The surface of glutaredoxin considered here sets a mixed chemical problem. Part of it is greasy and firm, built from a tryptophan, prolines and aliphatic side chains, and part is studded with acidic residues, with a few basic ones among them. A binder must therefore cover nonpolar surface with well-fitting side chains and, close by, answer negative charge with positive charge. Glutaredoxin itself is a small redox enzyme that uses glutathione to reduce disulfides. Everything said below about structure and binding is computed from modelled complexes; none of it has been tested at the bench.

The target sequence is: MTTTTLEKIQLQIAENPILLYMKGSPKLPSCGFSAQAVQALSACGERFAYVDILQNPDIRAELPKYANWPTFPQLWVDGELVGGCDIVIEMYQRGELQQLIKETADKYRSQPAEQQ

The starting design, a minibinder of 87 residues, is: HPPTPEEEIAIMREESILMVNHIELNLSILERLRREGIKESKGKLRRKLRIIRHNLRKILEYVRISGDEEMLRKYREGKARYERLLQ

The two are predicted to dock like this:
Amino acid sequence: MTTTTLEKIQLQIAENPILLYMKGSPKLPSCGFSAQAVQALSACGERFAYVDILQNPDIRAELPKYANWPTFPQLWVDGELVGGCDIVIEMYQRGELQQLIKETADKYRSQPAEQQ
Amino acid sequence: HPPTPEEEIAIMREESILMVNHIELNLSILERLRREGIKESKGKLRRKLRIIRHNLRKILEYVRISGDEEMLRKYREGKARYERLLQ
């Protein structure tokens, strides 16, 4: 069975309550925008999933059209696009990111993953 | 090699097209919710409005550099709709 790129994206977003699409990884971000976004997200203190779009060229090509969002990074929370680097940093500076991330983590901590 | 000025403008044009789509979808959602009297949580509303404002600003940056008249019209329409939602 062959999974399309769109199906892969939809599954990633559905299965990961806090998901960052980025260039590189949290340990080794490959661009400054991804580095800033992941730093702010990490400072919120909750676990999150990531996809390195440099290692996933199909997702890199398809996600902007699916999301109507042209750039990376992209933060997705509870199935919704929150924004890119500028928005993530703004939310962090105002304390809003921390609140959203904690609320999301609390919501899904009581729900077992549906996967197997 | 870094992109030429012409290549930069072309990239910004493609990005602006996606941003217009995003603005229009979110404005339509918020306008429908208002018309139907459906309340959105304050946090979700704030986040949607923040994204719209951000994308409007980025589109204007492109318009200022390029002189793209079609995109300026889309910007003005989006901005007016956004302002009404703030009322």

Two binder helices make the modelled interface. From the first, Leu18, Met19 and Glu15 lie against the target's Pro70, with Leu18 also reaching Pro64 and Asn68, while Asn21 and His22 cover Asn68 and His22 extends to Trp69. From the second, Ile51, His54 and Asn55 meet Trp69, and Arg47 lies on Met91 and Leu100. Around them, Arg46, Arg50 and Arg53 pair with the target's Glu90 and Glu96.

The first design places arginine in place of Lys48, on the second helix. The substitution likely favors complex formation. The contacts do not explain this predicted gain: Lys48 only grazes the target's Glu80, and the modelled arginine holds no lasting contact at all. Both side chains are positively charged, so the change is one of shape and not of sign. Arg48 is carried forward.

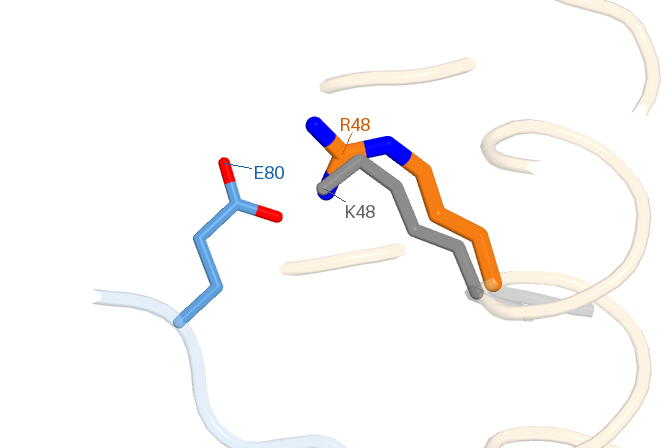
Close-up of arginine in place of Lys48, with the old side chain in gray, the new one in orange and the target's Glu80 in blue. Each close-up shows one of several predicted models, with close polar atoms joined by dashes; the text counts only contacts that most of the models share.

Next comes glutamine in place of Arg53, also on the second helix. Binding to the target is what is examined for this variant, and the predicted result is parity with the best design so far, which stays unchanged. Arg53 forms a salt bridge with the target's Glu90, and the neutral glutamine has no steady partner there. The pair seems to add little, perhaps because the binder's Arg50 also answers Glu90.

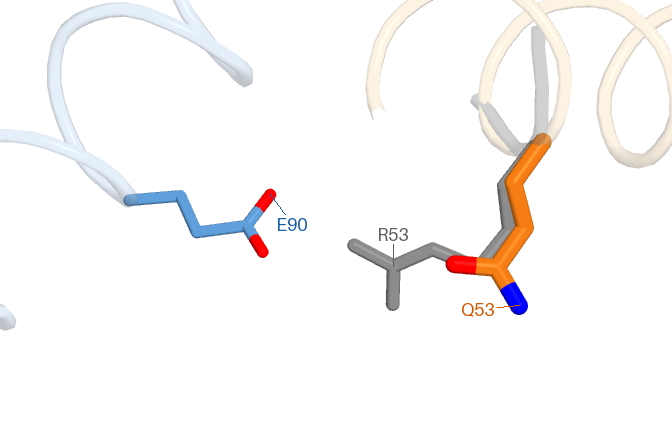
Close-up of glutamine in place of Arg53, with the target's Glu90.

On the first helix, valine in place of His22 is then examined. Of the two, the best design so far and the valine variant, the better predicted binder is the best design so far, which is retained. His22 lies over the target's Asn68 and Trp69; valine still touches Asn68 but no longer reaches Trp69. The shorter side chain probably gives up useful cover over the indole.

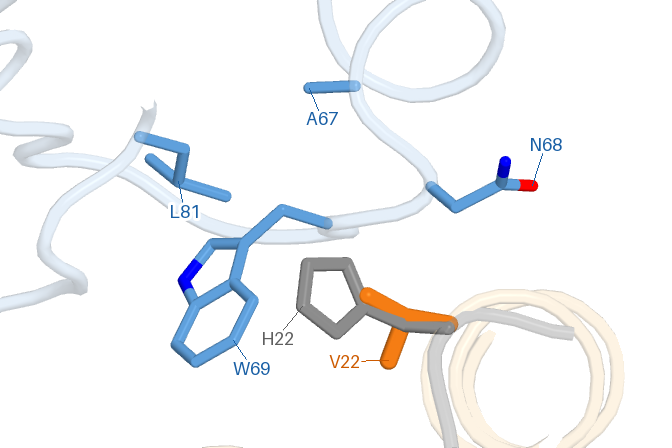
Close-up of valine in place of His22, with the target's Ala67, Asn68, Trp69 and Leu81.

The next design has arginine in place of Lys44, on the second helix. With this substitution, affinity for the target will probably stay put, and the best design so far keeps its lysine. Lys44 pairs with the target's Glu80, and arginine forms the same salt bridge. The likely reason for the parity is that the positive charge is preserved.

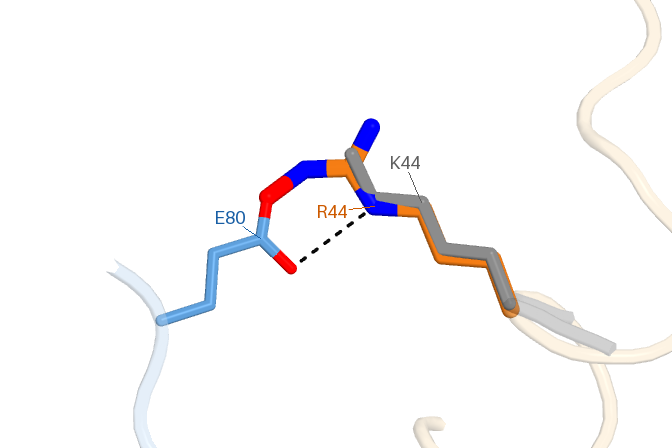
Close-up of arginine in place of Lys44, with the target's Glu80.

Aspartate in place of Asn55, again on the second helix, follows. The substitution likely disfavors complex formation, and by a large margin, so it is not kept. Asn55 lies against the target's Trp69, whereas the aspartate hardly meets it. The two side chains are close in size, which suggests that the new negative charge is what sits poorly beside the aromatic ring.

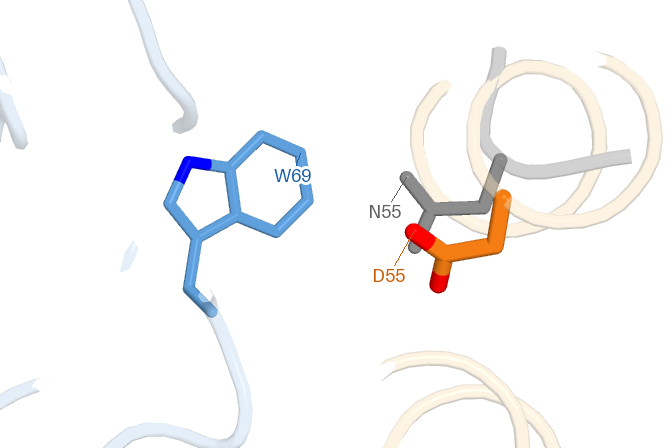
Close-up of aspartate in place of Asn55, with the target's Trp69.

Position 22 is then revisited, with arginine in place of His22. Binding to the target is what is examined for this variant, and the predicted result is a gain over the best design so far. Arginine keeps the histidine's contacts with the target's Asn68 and Trp69, and its side chain adds a hydrogen bond to the backbone of Ala67. A long, polar side chain can plausibly cover the ring and satisfy the backbone together, which the short, nonpolar valine cannot. Arg22 joins Arg48 in the best design so far.

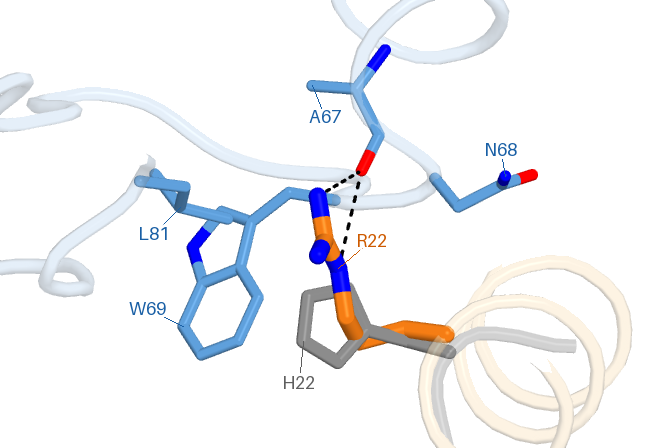
Close-up of arginine in place of His22, with the target's Ala67, Asn68, Trp69 and Leu81.

The following design carries lysine in place of Leu33, near the end of the first helix. Of the two, the best design so far and the lysine variant, the better predicted binder is the variant, and Lys33 is carried forward. Neither side chain has a steady contact with the target, so the contacts give no account of the gain. Exchanging an exposed leucine for a charged residue may simply suit the binder's own surface, but that remains a guess.

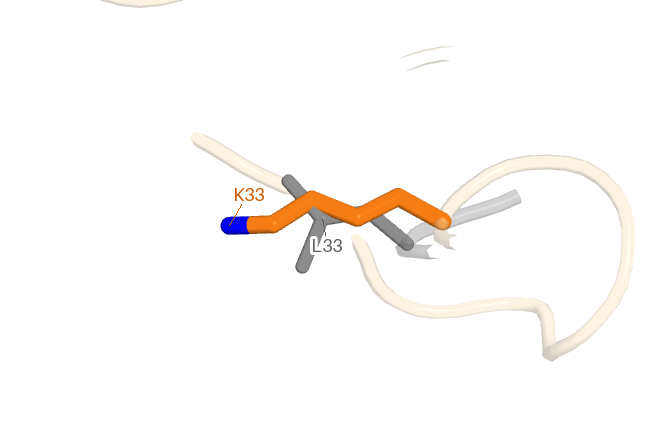
Close-up of lysine in place of Leu33, a position with no target residue close enough to be drawn.

Lysine in place of Arg48 now restores the starting residue at that position, in the presence of Arg22 and Lys33. In this case affinity for the target will probably stay put, and Arg48 remains. In the current model Arg48 does form a salt bridge with the target's Glu80, and lysine forms it too. The shared positive charge probably accounts for the parity. The comparison also tempers the first result, since the predicted advantage of arginine over lysine here does not reappear in the changed background.

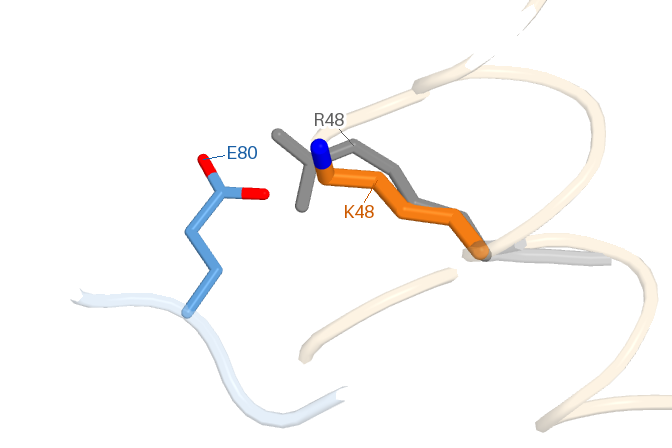
Close-up of lysine in place of Arg48, with the target's Glu80.

On the first helix, threonine in place of Met19 is examined. The substitution likely disfavors complex formation, with a large predicted loss, and Met19 is retained. Met19 rests on the target's Pro70; with threonine, the modelling does not settle on a trustworthy bound arrangement, so no new contacts can be read. Threonine is shorter and more polar, and probably leaves the proline poorly covered.

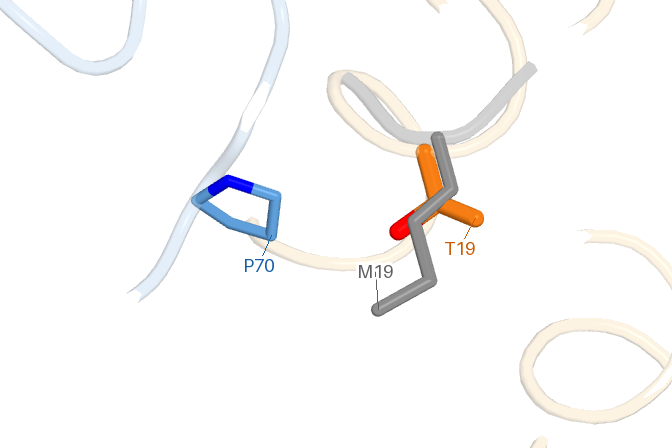
Close-up of threonine in place of Met19, with the variant laid onto the earlier design's pose and the target's Pro70 shown.

Tyrosine in place of Lys44 returns to the second helix. Binding to the target is what is examined for this variant, and the predicted result is a large loss relative to the best design so far, which is left as it was. The salt bridge between Lys44 and the target's Glu80 disappears, and tyrosine finds no steady contact to replace it. Since arginine is tolerated at this position, the missing positive charge is a reasonable explanation, although tyrosine's bulky ring may contribute.

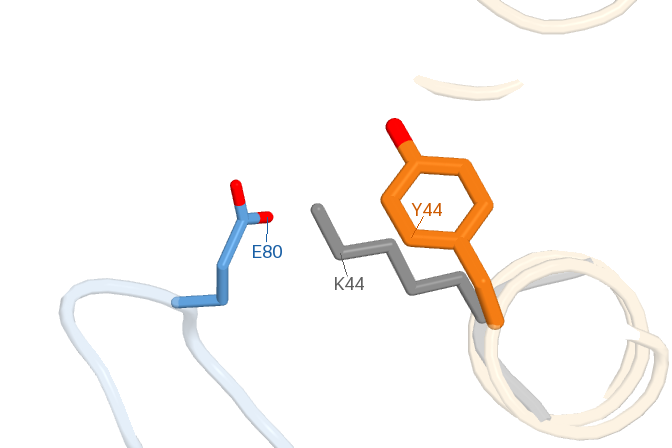
Close-up of tyrosine in place of Lys44, with the target's Glu80.

The next design places leucine in place of Ile51, facing the nonpolar part of the site. Of the two, the best design so far and the leucine variant, the better predicted binder is the best design so far, and Ile51 stays. The contacts do not explain the loss: leucine keeps the isoleucine's hold on the target's Trp69 and adds Ile87. The side chains are equally greasy but differently branched, so a subtler matter of fit may be involved.

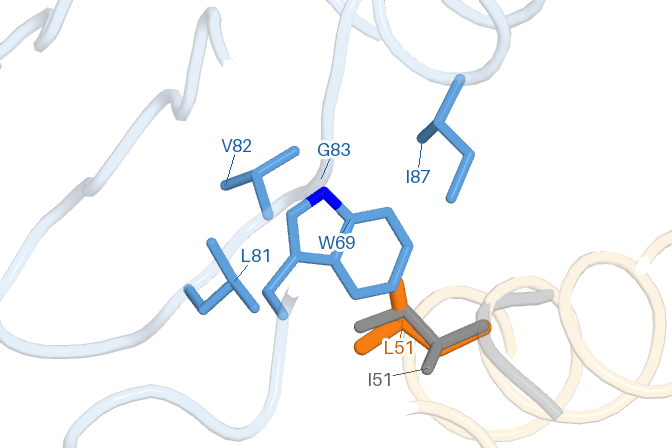
Close-up of leucine in place of Ile51, with the target's Trp69, Leu81, Val82, Gly83 and Ile87.

Asparagine in place of Glu15, on the first helix, is examined next. With it, affinity for the target will probably stay put, so Glu15 is kept. Glu15 lies against the target's Pro70, and the shorter, uncharged asparagine does the same. Proline offers no charge for the glutamate to pair with, which may be why losing the negative charge costs nothing noticeable.

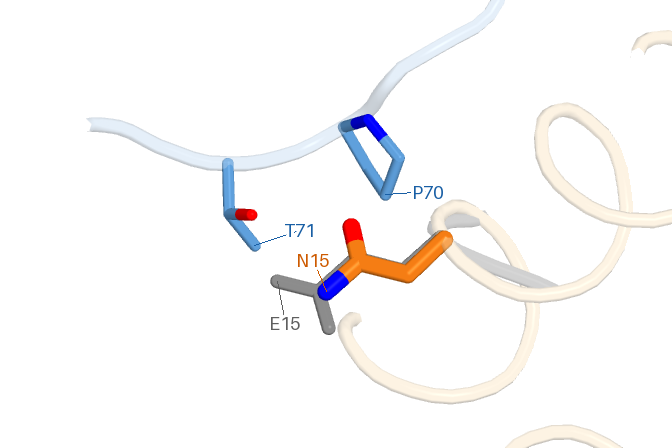
Close-up of asparagine in place of Glu15, with the target's Pro70 and Thr71.

Glutamine in place of Glu15 removes the charge while nearly preserving the size. The substitution likely leaves complex formation unaffected, and the best design so far does not change. Contact with the target's Pro70 persists here as well. Taken with asparagine, this suggests that a neutral polar side chain serves about as well as the acid.

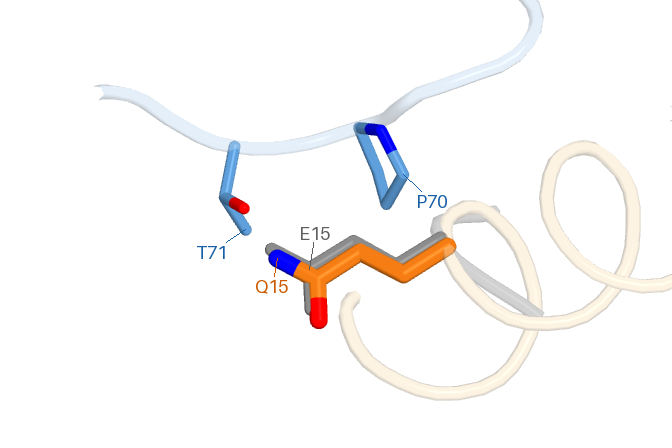
Close-up of glutamine in place of Glu15, with the target's Pro70 and Thr71.

Further along the same helix, glycine in place of Asn21 strips away a whole side chain. Binding to the target is what is examined for this variant, and the predicted result is parity with the best design so far, which retains Asn21. The asparagine lies on the target's Asn68 and hydrogen-bonds to it; glycine leaves only a marginal touch. This polar contact seems to contribute little, perhaps because neighboring side chains also cover Asn68.

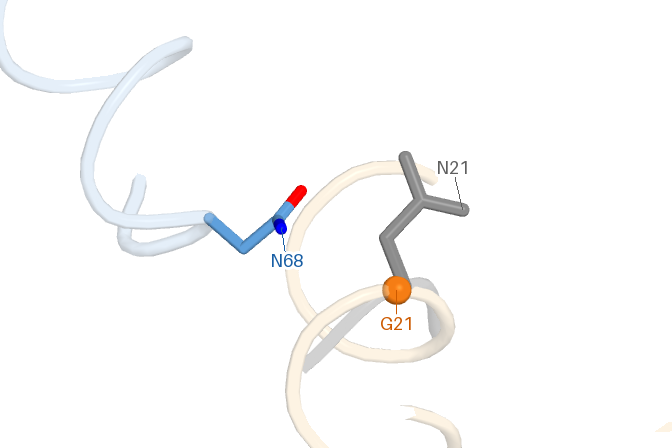
Close-up of glycine in place of Asn21, with the target's Asn68.

The second helix next receives isoleucine in place of Arg46. Of the two, the best design so far and the isoleucine variant, the better predicted binder is neither, and Arg46 remains. In the current model Arg46 makes only slight contact with the target's Glu96, and isoleucine makes no steady contact. Little is lost, probably because little was held, and Arg50 still pairs with the same glutamate.

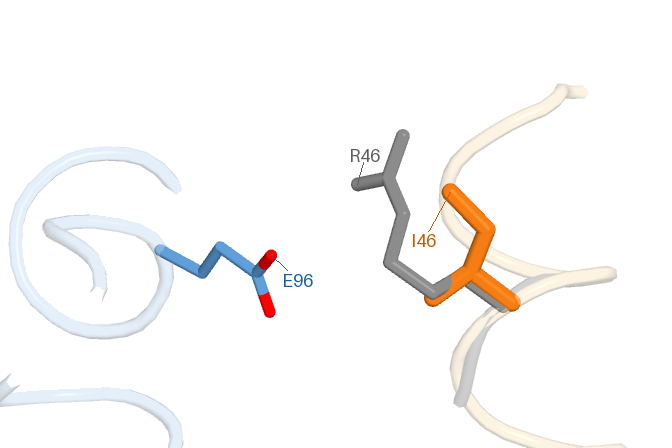
Close-up of isoleucine in place of Arg46, with the target's Glu96.

Glycine in place of Leu18 is the next substitution, on the first helix. With it, affinity for the target will probably decrease, and by a large amount; Leu18 is kept. Leu18 covers the target's Pro64, Asn68 and Pro70. The glycine variant yields no bound arrangement that can be relied on, plausibly because removing the leucine leaves a nonpolar gap at the middle of this contact.

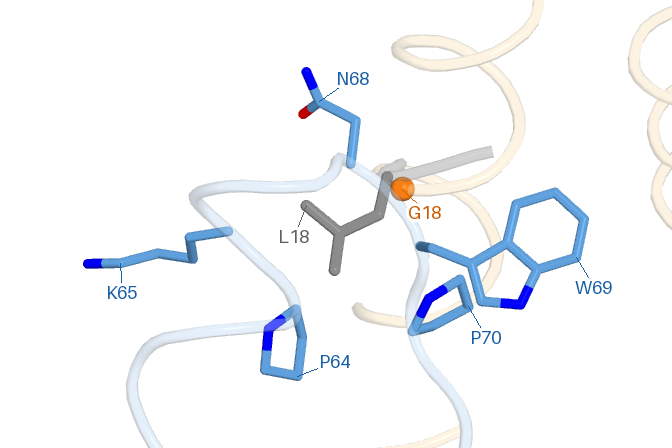
Close-up of glycine in place of Leu18, with the variant laid onto the earlier design's pose and the target's Pro64, Lys65, Asn68, Trp69 and Pro70 shown.

Position 15 is taken up again with isoleucine in place of Glu15. The substitution likely disfavors complex formation, and Glu15 stays in the best design so far. The contacts do not show why: isoleucine still rests on the target's Pro70, and elsewhere the binder's Lys58 even gains a salt bridge with the target's Asp86. Because asparagine and glutamine are tolerated, the loss of polarity is one possible cause.

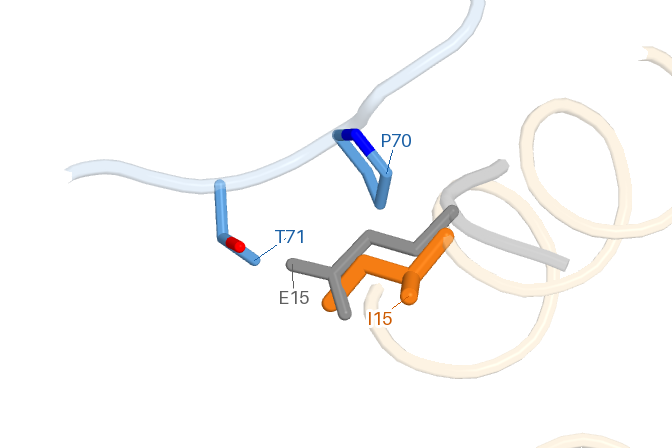
Close-up of isoleucine in place of Glu15, with the target's Pro70 and Thr71.

Arginine in place of Glu15 reverses the charge at the same position. Binding to the target is what is examined for this variant, and the predicted result is a large loss relative to the best design so far, which again keeps Glu15. No dependable bound arrangement emerges, so the contact with the target's Pro70 cannot be compared. The neutral amides are tolerated, so the fault probably lies in the positive charge or the greater bulk of arginine, which this variant cannot separate.

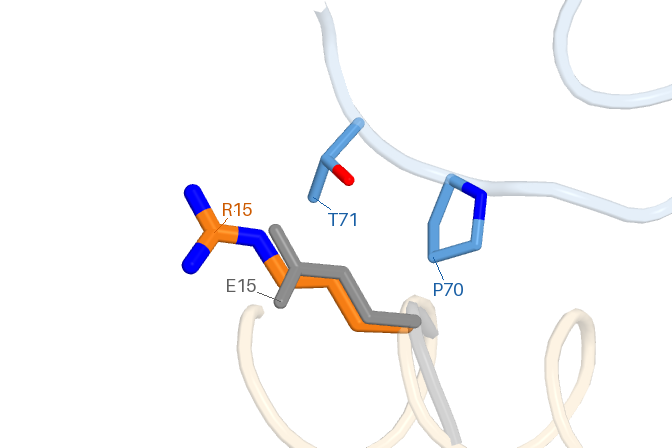
Close-up of arginine in place of Glu15, with the variant laid onto the earlier design's pose and the target's Pro70 and Thr71 shown.

The overall best design thus carries Arg22, Lys33 and Arg48, and is predicted to bind far better than the starting design, through an interface modelled with confidence. Its sequence is: HPPTPEEEIAIMREESILMVNRIELNLSILERKRREGIKESKGKLRRRLRIIRHNLRKILEYVRISGDEEMLRKYREGKARYERLLQ

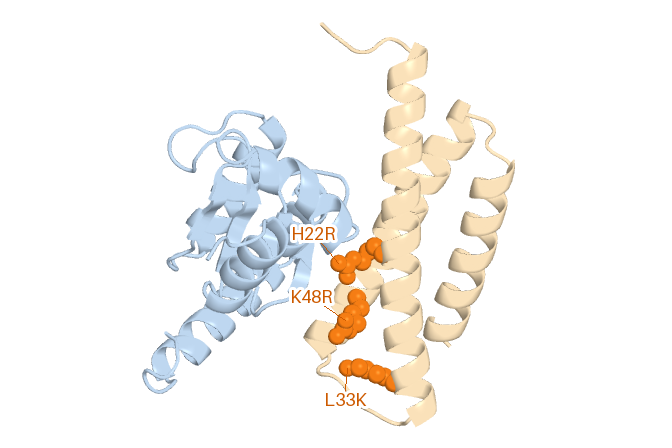
The whole complex of the overall best design, with the target in pale blue, the binder in pale orange and the side chains that differ from the starting design as orange spheres.

What this target wants from a binder, so far as the predictions go, is first a firm nonpolar contact from one helix. Leu18 and Met19 cover the prolines, and the predictions favor keeping both, since neither glycine at 18 nor threonine at 19 is an adequate substitute. Beside them, position 15 favors a polar side chain that is acidic or neutral, and disfavors isoleucine and, more strongly, arginine. Position 22 favors a long side chain that covers Trp69 and can also hydrogen-bond to the backbone of Ala67; arginine does both, while valine falls short.

The second helix must meet both characters of the site. Against Trp69, the predictions favor isoleucine over leucine at 51 and warn strongly against aspartate at 55. Towards Glu80, position 44 favors a positive charge, lysine or arginine alike, and not tyrosine. Position 48 also accepts either basic residue, with the early preference for arginine left in doubt.

Not every visible contact deserves protection. The salt bridge of Arg53, the hydrogen bond of Asn21 and the slight touch of Arg46 can each be lost singly without a predicted penalty, though losing them together is unexamined. Conversely, Lys33 is favored without touching the target at all. Arg47, Arg50 and His54 hold substantial modelled contacts but were never varied, so their importance remains an assumption.